Side-chain changes in a minibinder against HxlR

The target is the HTH-type transcriptional activator HxlR from Oscillospiraceae.

Target sequence: MPPQPNDILTPEGEAEFYANRIFPLLTTPWKVFLILNIGEHTIRFGSLKLCLQAVSRVTLTKYLHELERDGFVQRIEYPAPPLRTEYSLTPMGLSLLPILQELAEWGEQ

Starting binder: MSKKDKKKAKKILKRLLKIYKEPIPELKEMLKQIKKGGSKFKKIIKIMIKILKAFTSFAKFMLKLL

The predicted pose of the binder on its target:
């Protein structure tokens, strides 16, 4: 029997999904910075690399792949020349933005 | 909470403190290098620093409880 598509949608499955996805963000803060920089936009890989000059291209690629795997980011590839890859936040990624703002305000106090 | 569990928790929290503090100098350097035209990016950097400070404060608080 294949896994049911709605297993993540139950309250118990949804909680486990978020817990398993949030921990990597807490241990790799540059991923949180990526989420903030993408925001509500669709942004090119090159633009993200400019925003995160301290992060190597290899590391940036790794972080974006992991964010895509974990459901925070969606990748859009344009296969015809000139080739480009763009990123935007998924609904789950977008839901983090107000939470991150509240966390920032809490930490200011 | 057992003595062994407390020791493991302290080790994890100390590692998290290092992780949260490590990006701050670089973020501050980026902030210094931004001038006109980068105000949205500057705001994002400030938000990120505040988030890292919040994580640091929480980890320090948890260490005090152990």
């Amino acid at each position: 029997m294949p896994p049911q598509p709605n297993d993540i949608l139950t309250p118990e499955g949804e909680a486990e999904f978020y817990a398993n996805r949030i921990f990597p963000l807490l241990t790799t803060p540059w991923k949180v910075f990526l989420i903030l920089n993408i925001g509500e936009h669709t942004i090119r890989f090159g633009s993200l690399k400019l925003c995160l000059q301290a992060v190597s291209r290899v590391t940036l690629t790794k972080y974006l792949h992991e964010l895509e795997r974990d459901g925070f980011v969606q990748r859009i590839e344009y296969p015809a020349p000139p080739l480009r890859t763009e990123y935007s936040l998924t609904p789950m990624g977008l839901s983090l933005l107000p939470i991150l703002q509240e966390l920032a305000e809490w930490g200011e106090q | 909470m057992s003595k062994k569990d407390k020791k493991k928790a302290k080790k994890i929290l100390k590692r998290l403190l290092k992780i949260y503090k490590e990006p701050i100098p670089e973020l501050k350097e980026m902030l210094k290098q931004i001038k006109k035209g980068g105000s949205k990016f500057k705001k994002i950097i400030k938000i990120m620093i505040k988030i890292l400070k919040a994580f640091t404060s929480f980890a320090k608080f948890m260490l005090k409880l152990l």

All structures and effects on binding are a computational model's estimates, not measurements.

The first mutant changes binder E to D at position 26, F to Y at 41, L to N at 52 and F to L at 55. Binding is predicted to be far weaker than for the starting design, the initial reference. No reliable pose emerges. Originally L52 rests on target P29 and F55 on target L26 and L103, so the changes may strip away nonpolar contact, though none can be blamed alone.

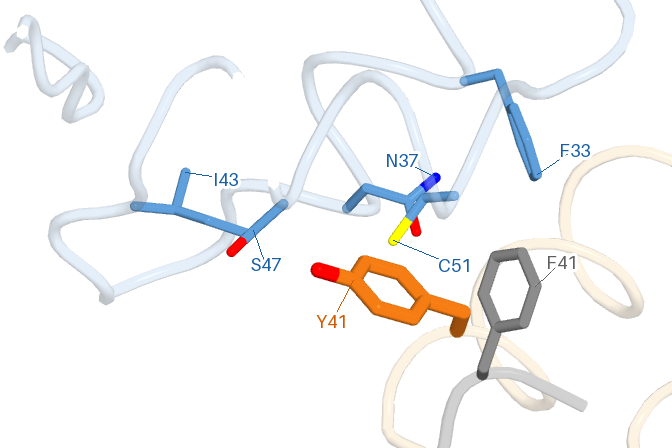
F to Y at 41, overlaid on the reference pose near target F33, N37 and C51, with the old side chain gray, the new one orange and target residues blue. Throughout, dashed lines are the polar contacts of just the one model drawn; the text follows the consensus of the predictions, so the two can differ.

The form with F to L at 41, K to G at 50 and F to M at 55 is predicted to grip about as tightly as the reference, which stays. L41 keeps target C51 but loses F33 and N37, while M55 preserves the old contacts. G50 trades a salt bridge with target E108 for a backbone hydrogen bond. New packing by binder I47, I51 and K53 may offset the losses.

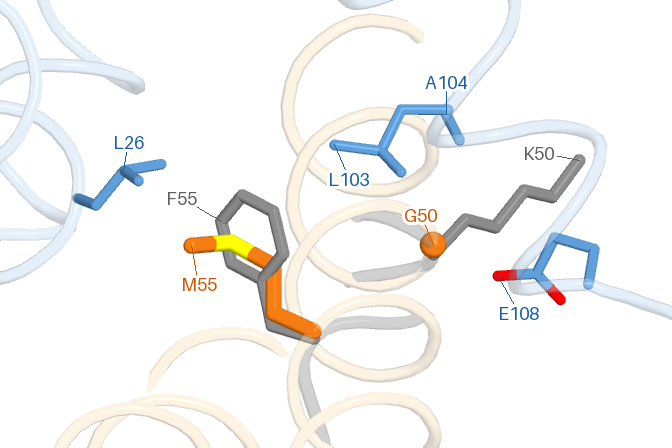
K to G at 50 and F to M at 55, with target L26, L103, A104 and E108.

After Y to E at 20, F to E at 41, I to T at 44 and I to F at 45, the binder shows a large predicted loss in affinity. Its placement is uncertain. In the reference, Y20 hydrogen-bonds to the backbone of target L26, and the other three residues surround target F33. Carboxylates are costly to bury and plausibly suit these sites poorly.

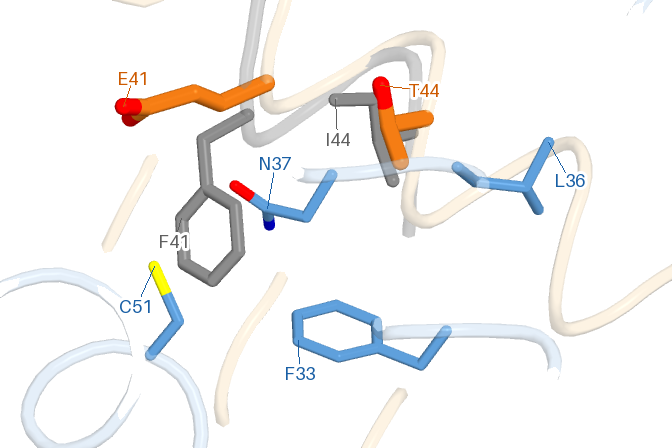
I to T at 44 and F to E at 41, with target F33, L36, N37 and C51.

With Y to F at 20 and I to Y at 44 in place, modelled binding is much weaker, again without a dependable pose. Phenylalanine lacks the hydroxyl that can bond to the target backbone, and tyrosine may crowd target F33, L36 and N37. Either could be responsible.

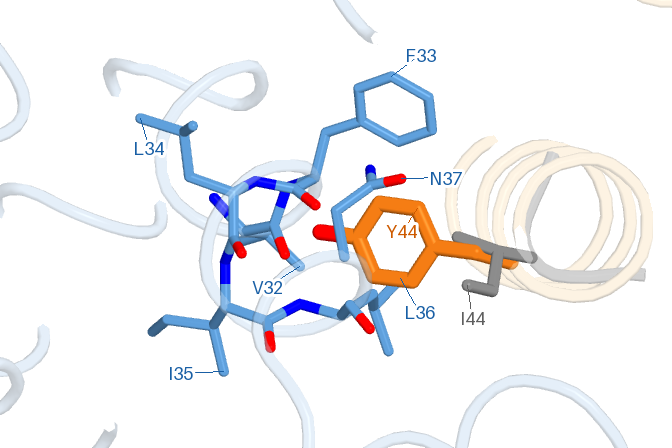
I to Y at 44, overlaid on the reference pose near target F33, L36 and N37.

The mutant with S to R at 57 is predicted to grip more tightly, and becomes the reference. Serine makes no steady contact, whereas arginine packs against target W106 and Q109 and hydrogen-bonds to the W106 backbone. This lone change earns the credit, probably because a long side chain with a donor tip can do both jobs.

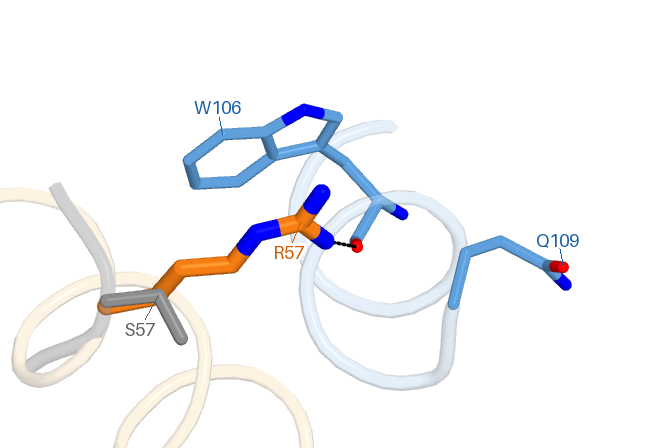
S to R at 57, with target W106 and Q109.

After F to Y at 41 and A to E at 54, computed affinity falls sharply, and the model cannot place the binder reliably. The small A54 sits against target L103 and W106, where a larger, charged group would plausibly fit badly. The tyrosine's share is unresolved.

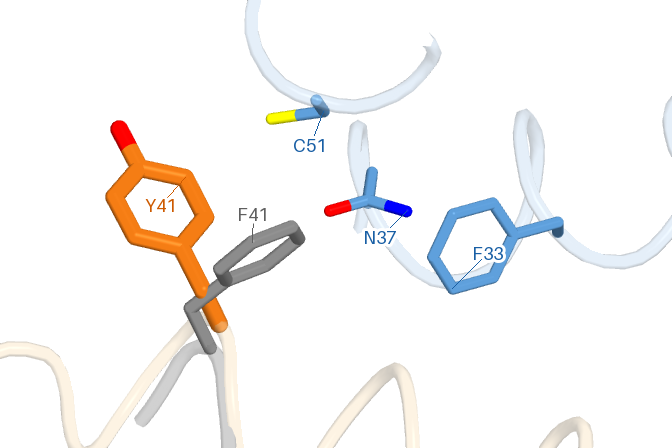
F to Y at 41, overlaid on the reference pose near target F33, N37 and C51.

With P to T at 23 and F to I at 58, binding is predicted to be stronger, and both changes carry forward. T23 keeps proline's contact with target W30, while I58 settles against target W106, which phenylalanine only grazed. Binder E26 leaves target A54 and joins binder M30 on W30, and binder I19 reaches target T27. Removing a helical proline may permit this adjustment, but the two changes are not separated.

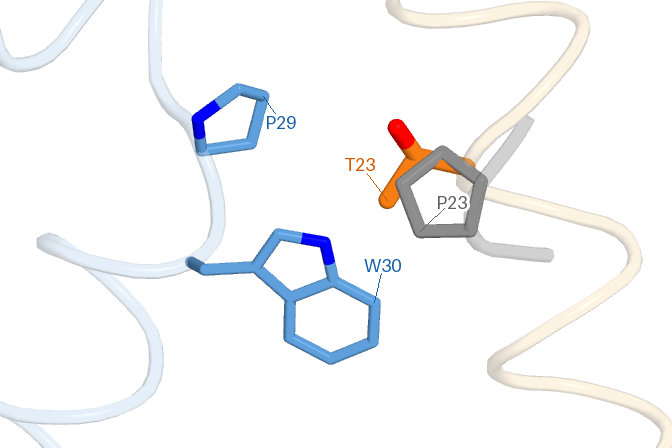
P to T at 23, with target P29 and W30.

The form carrying L to M at 16 and I to R at 44 is expected to grip about as tightly, so the reference stands. M16 adds contact with target L26. R44 gives up target F33 and L36 but hydrogen-bonds to N37, suggesting that this site accepts a polar partner. Elsewhere, binder I19 loses target T27, and binder K40 its bond to target H41.

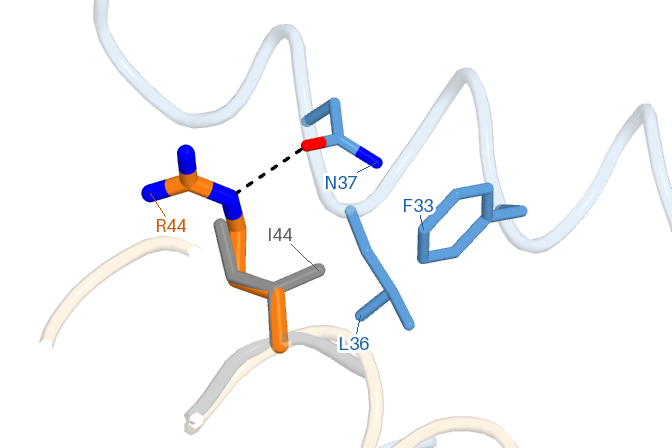
I to R at 44, with target F33, L36 and N37.

After I to V at 12, Y to E at 20, M to F at 30 and I to L at 44, predicted affinity drops steeply, with no trustworthy pose. Glutamate again replaces the ring beside target L26 and P29, making it a suspect. A rigid phenylalanine might also fit target W30 and F33 less well than flexible methionine.

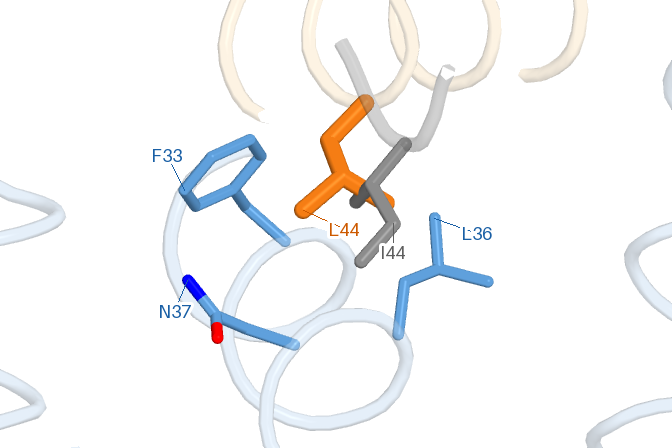
I to L at 44, with target F33, L36 and N37.

With L to I at 16 and R to Y at 57, computed binding is far weaker. I16 only brushes target L26 and T27, whereas leucine rested on T27. Y57 still lies against target W106 but loses the backbone hydrogen bond, which hints that packing alone is insufficient here.

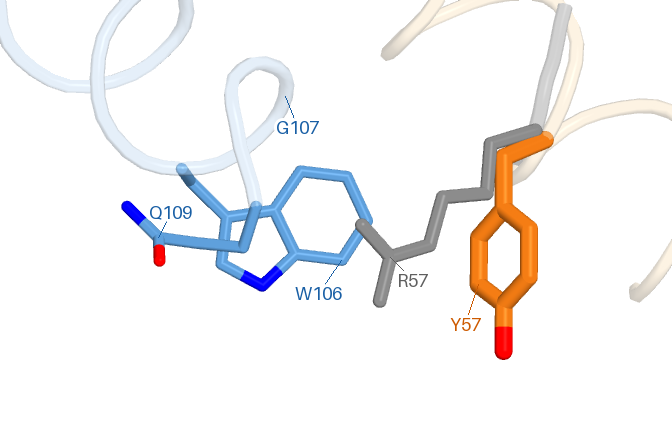
R to Y at 57, with target W106, G107 and Q109.

The mutant combining Y to E at 20, K to S at 40, F to V at 41 and R to K at 57 is predicted to hold far less tightly. No convincing pose is found. The changes disturb contacts with target L26, H41, F33 and W106, respectively, so the result cannot show whether lysine could replace arginine.

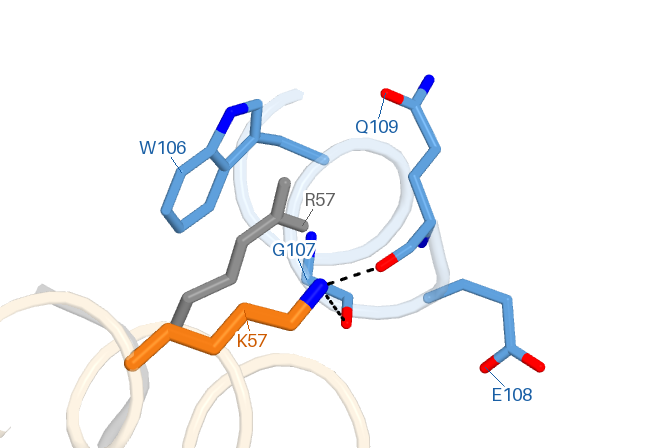
R to K at 57, with target W106, G107, E108 and Q109.

After I to N at 44, K to G at 50 and F to W at 55, the binder shows a predicted gain in affinity and becomes the reference. N44 leaves target F33, but its amide hydrogen-bonds to target N37 and the L36 backbone. W55 adds target L25 and V32 to the existing L26 and L103 contacts. G50 surrenders the salt bridge, while binder K53 moves against target G107 and E108. Glycine also appeared in a neutral mutant, so the amide and larger ring are likelier contributors.

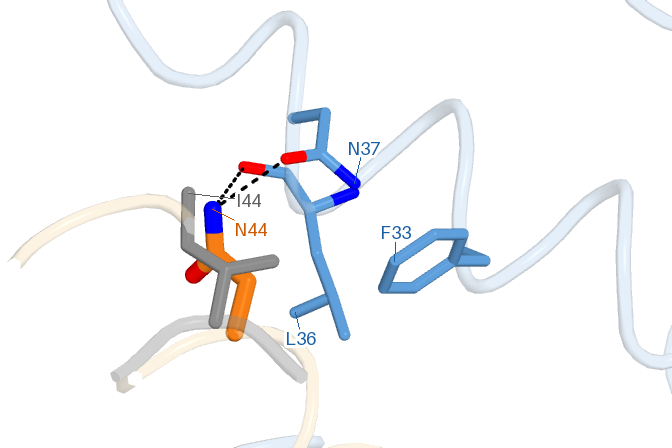
I to N at 44, with target F33, L36 and N37.

With L to Y at 16, binding is predicted to be weaker than for the reference. Tyrosine keeps target T27 and adds L26, yet binder W55 loses target L25. The bulky ring may shift the neighboring packing, though the contacts do not settle the cause.

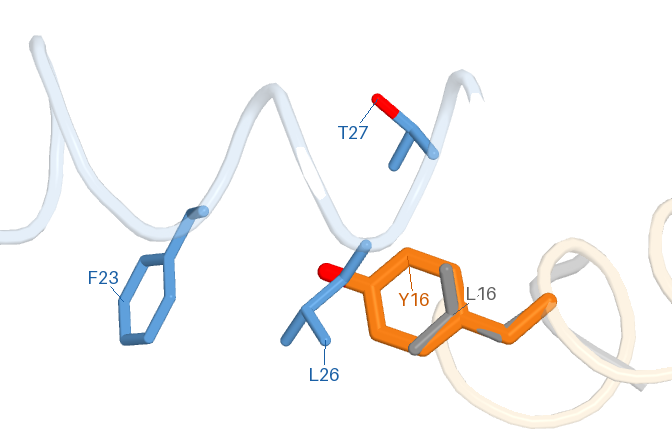
L to Y at 16, with target F23, L26 and T27.

The form with Y to M at 20, K to Q at 40 and W to Y at 55 has a much looser predicted grip. M20 loses the hydrogen bond and scarcely reaches target L26 and P29, while Y55 loses target L25 and V32. These losses probably matter more than position 40, which was already marginal.

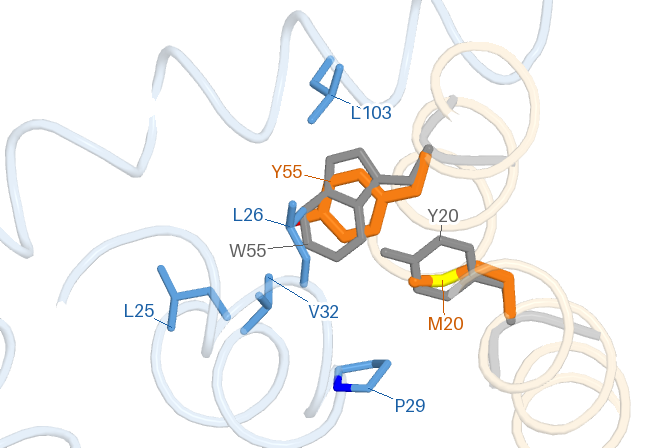
W to Y at 55 and Y to M at 20, with target L25, L26, P29, V32 and L103.

After K to T at 40, G to Y at 50, W to E at 55 and R to L at 57, modelled affinity is far lower. Y50 gains packing on target A104, G107 and E108, but charged E55 makes little contact with the nonpolar patch that tryptophan covered. L57 cannot donate side-chain hydrogen bonds to the target backbone, and binder N44 loses its bond to target L36. The added packing apparently cannot compensate.

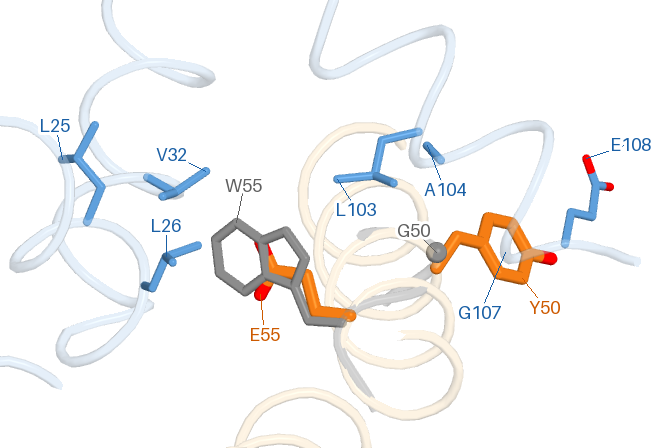
G to Y at 50 and W to E at 55, with target L26, V32, L103, A104 and E108.

With R to E at 15, Y to W at 20, F to Y at 41 and I to A at 47, predicted binding is stronger, and all four are kept. W20 retains the hydrogen bond to the backbone of target L26. Y41 packs on target F33 and C51 and adds a bond to the C51 backbone, a plausible source of the gain. E15 and A47 make little or no contact, and binder W55 loses target L25 and L103 as binder I51 picks up L103. Y41 also occurred in two poorly rated mutants, so its accompanying changes evidently matter.

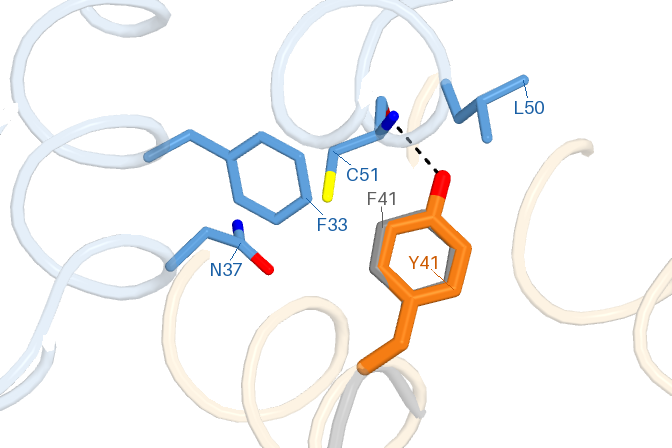
F to Y at 41, with target F33, N37, L50 and C51.

The mutant with K to E at 3, K to P at 35 and M to F at 48 is expected to grip less tightly than the reference. Positions 3 and 35 lie off the interface, though proline could alter the binder's loop. F48 gains target W30 but loses L36, while binder N44 loses its backbone bond to L36 and binder E26 leaves W30. The rigid ring may displace its neighbors.

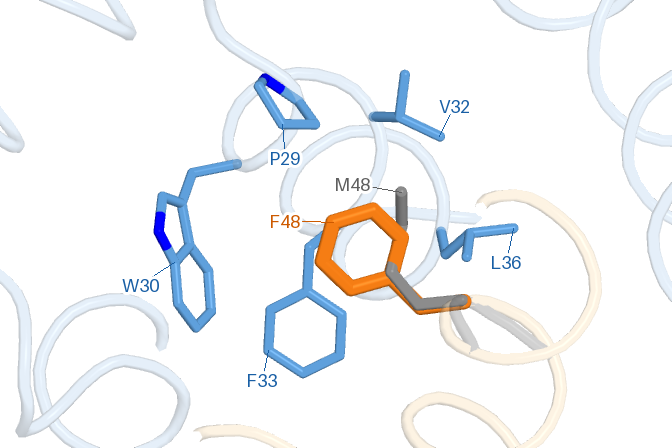
M to F at 48, with target P29, W30, V32, F33 and L36.

After I to M at 12, M to L at 48, A to S at 54 and W to I at 55, the binder shows a large predicted loss in affinity. M12 keeps target F23, and S54 adds hydrogen bonds to the target backbone at L103 and G107. However, L48 loses target P29 and L36, I55 loses target V32, and the first helix sheds contacts with target W30 and F33. Thinner nonpolar packing seems to outweigh the new bonds.

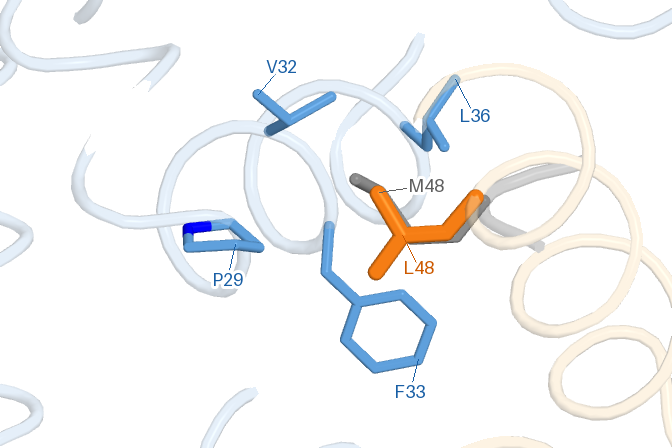
M to L at 48, with target P29, V32, F33 and L36.

The best design is thus the reference that introduced W20 and Y41. It has a confidently modelled interface and is predicted to bind far better than the start.

Final binder: MSKKDKKKAKKILKELLKIWKETIPELKEMLKQIKKGGSKYKKNIKAMIGILKAWTRIAKFMLKLL

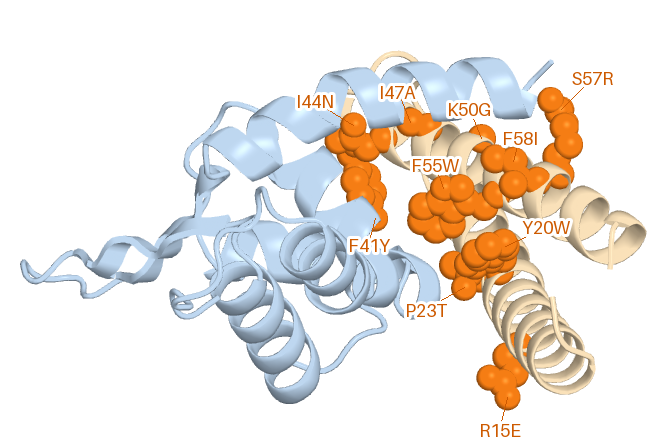
The final complex, with the target pale blue, the binder pale orange and side chains that differ from the start as orange spheres.

The predictions favor a nonpolar center bordered by hydrogen bonds, many to the target backbone. Binder M48 spans target P29, V32, F33 and L36, with M30, I45, I51 and L52 extending the core, tryptophan at 55 over target L26 and V32, and small A54 against target L103 and W106. At the border, they favor an aromatic donor at 20 for target L26, tyrosine at 41 for C51, asparagine at 44 for L36 and N37, and arginine at 57 for W106 and G107. T23 and I58 accompany better packing on the target's tryptophans.

They disfavor tyrosine at 16 and, less certainly because other changes came along, glutamate at 20, 41, 54 or 55, leucine or phenylalanine at 48, and replacing R57. Only arginine at 57 is shown to improve predicted binding on its own.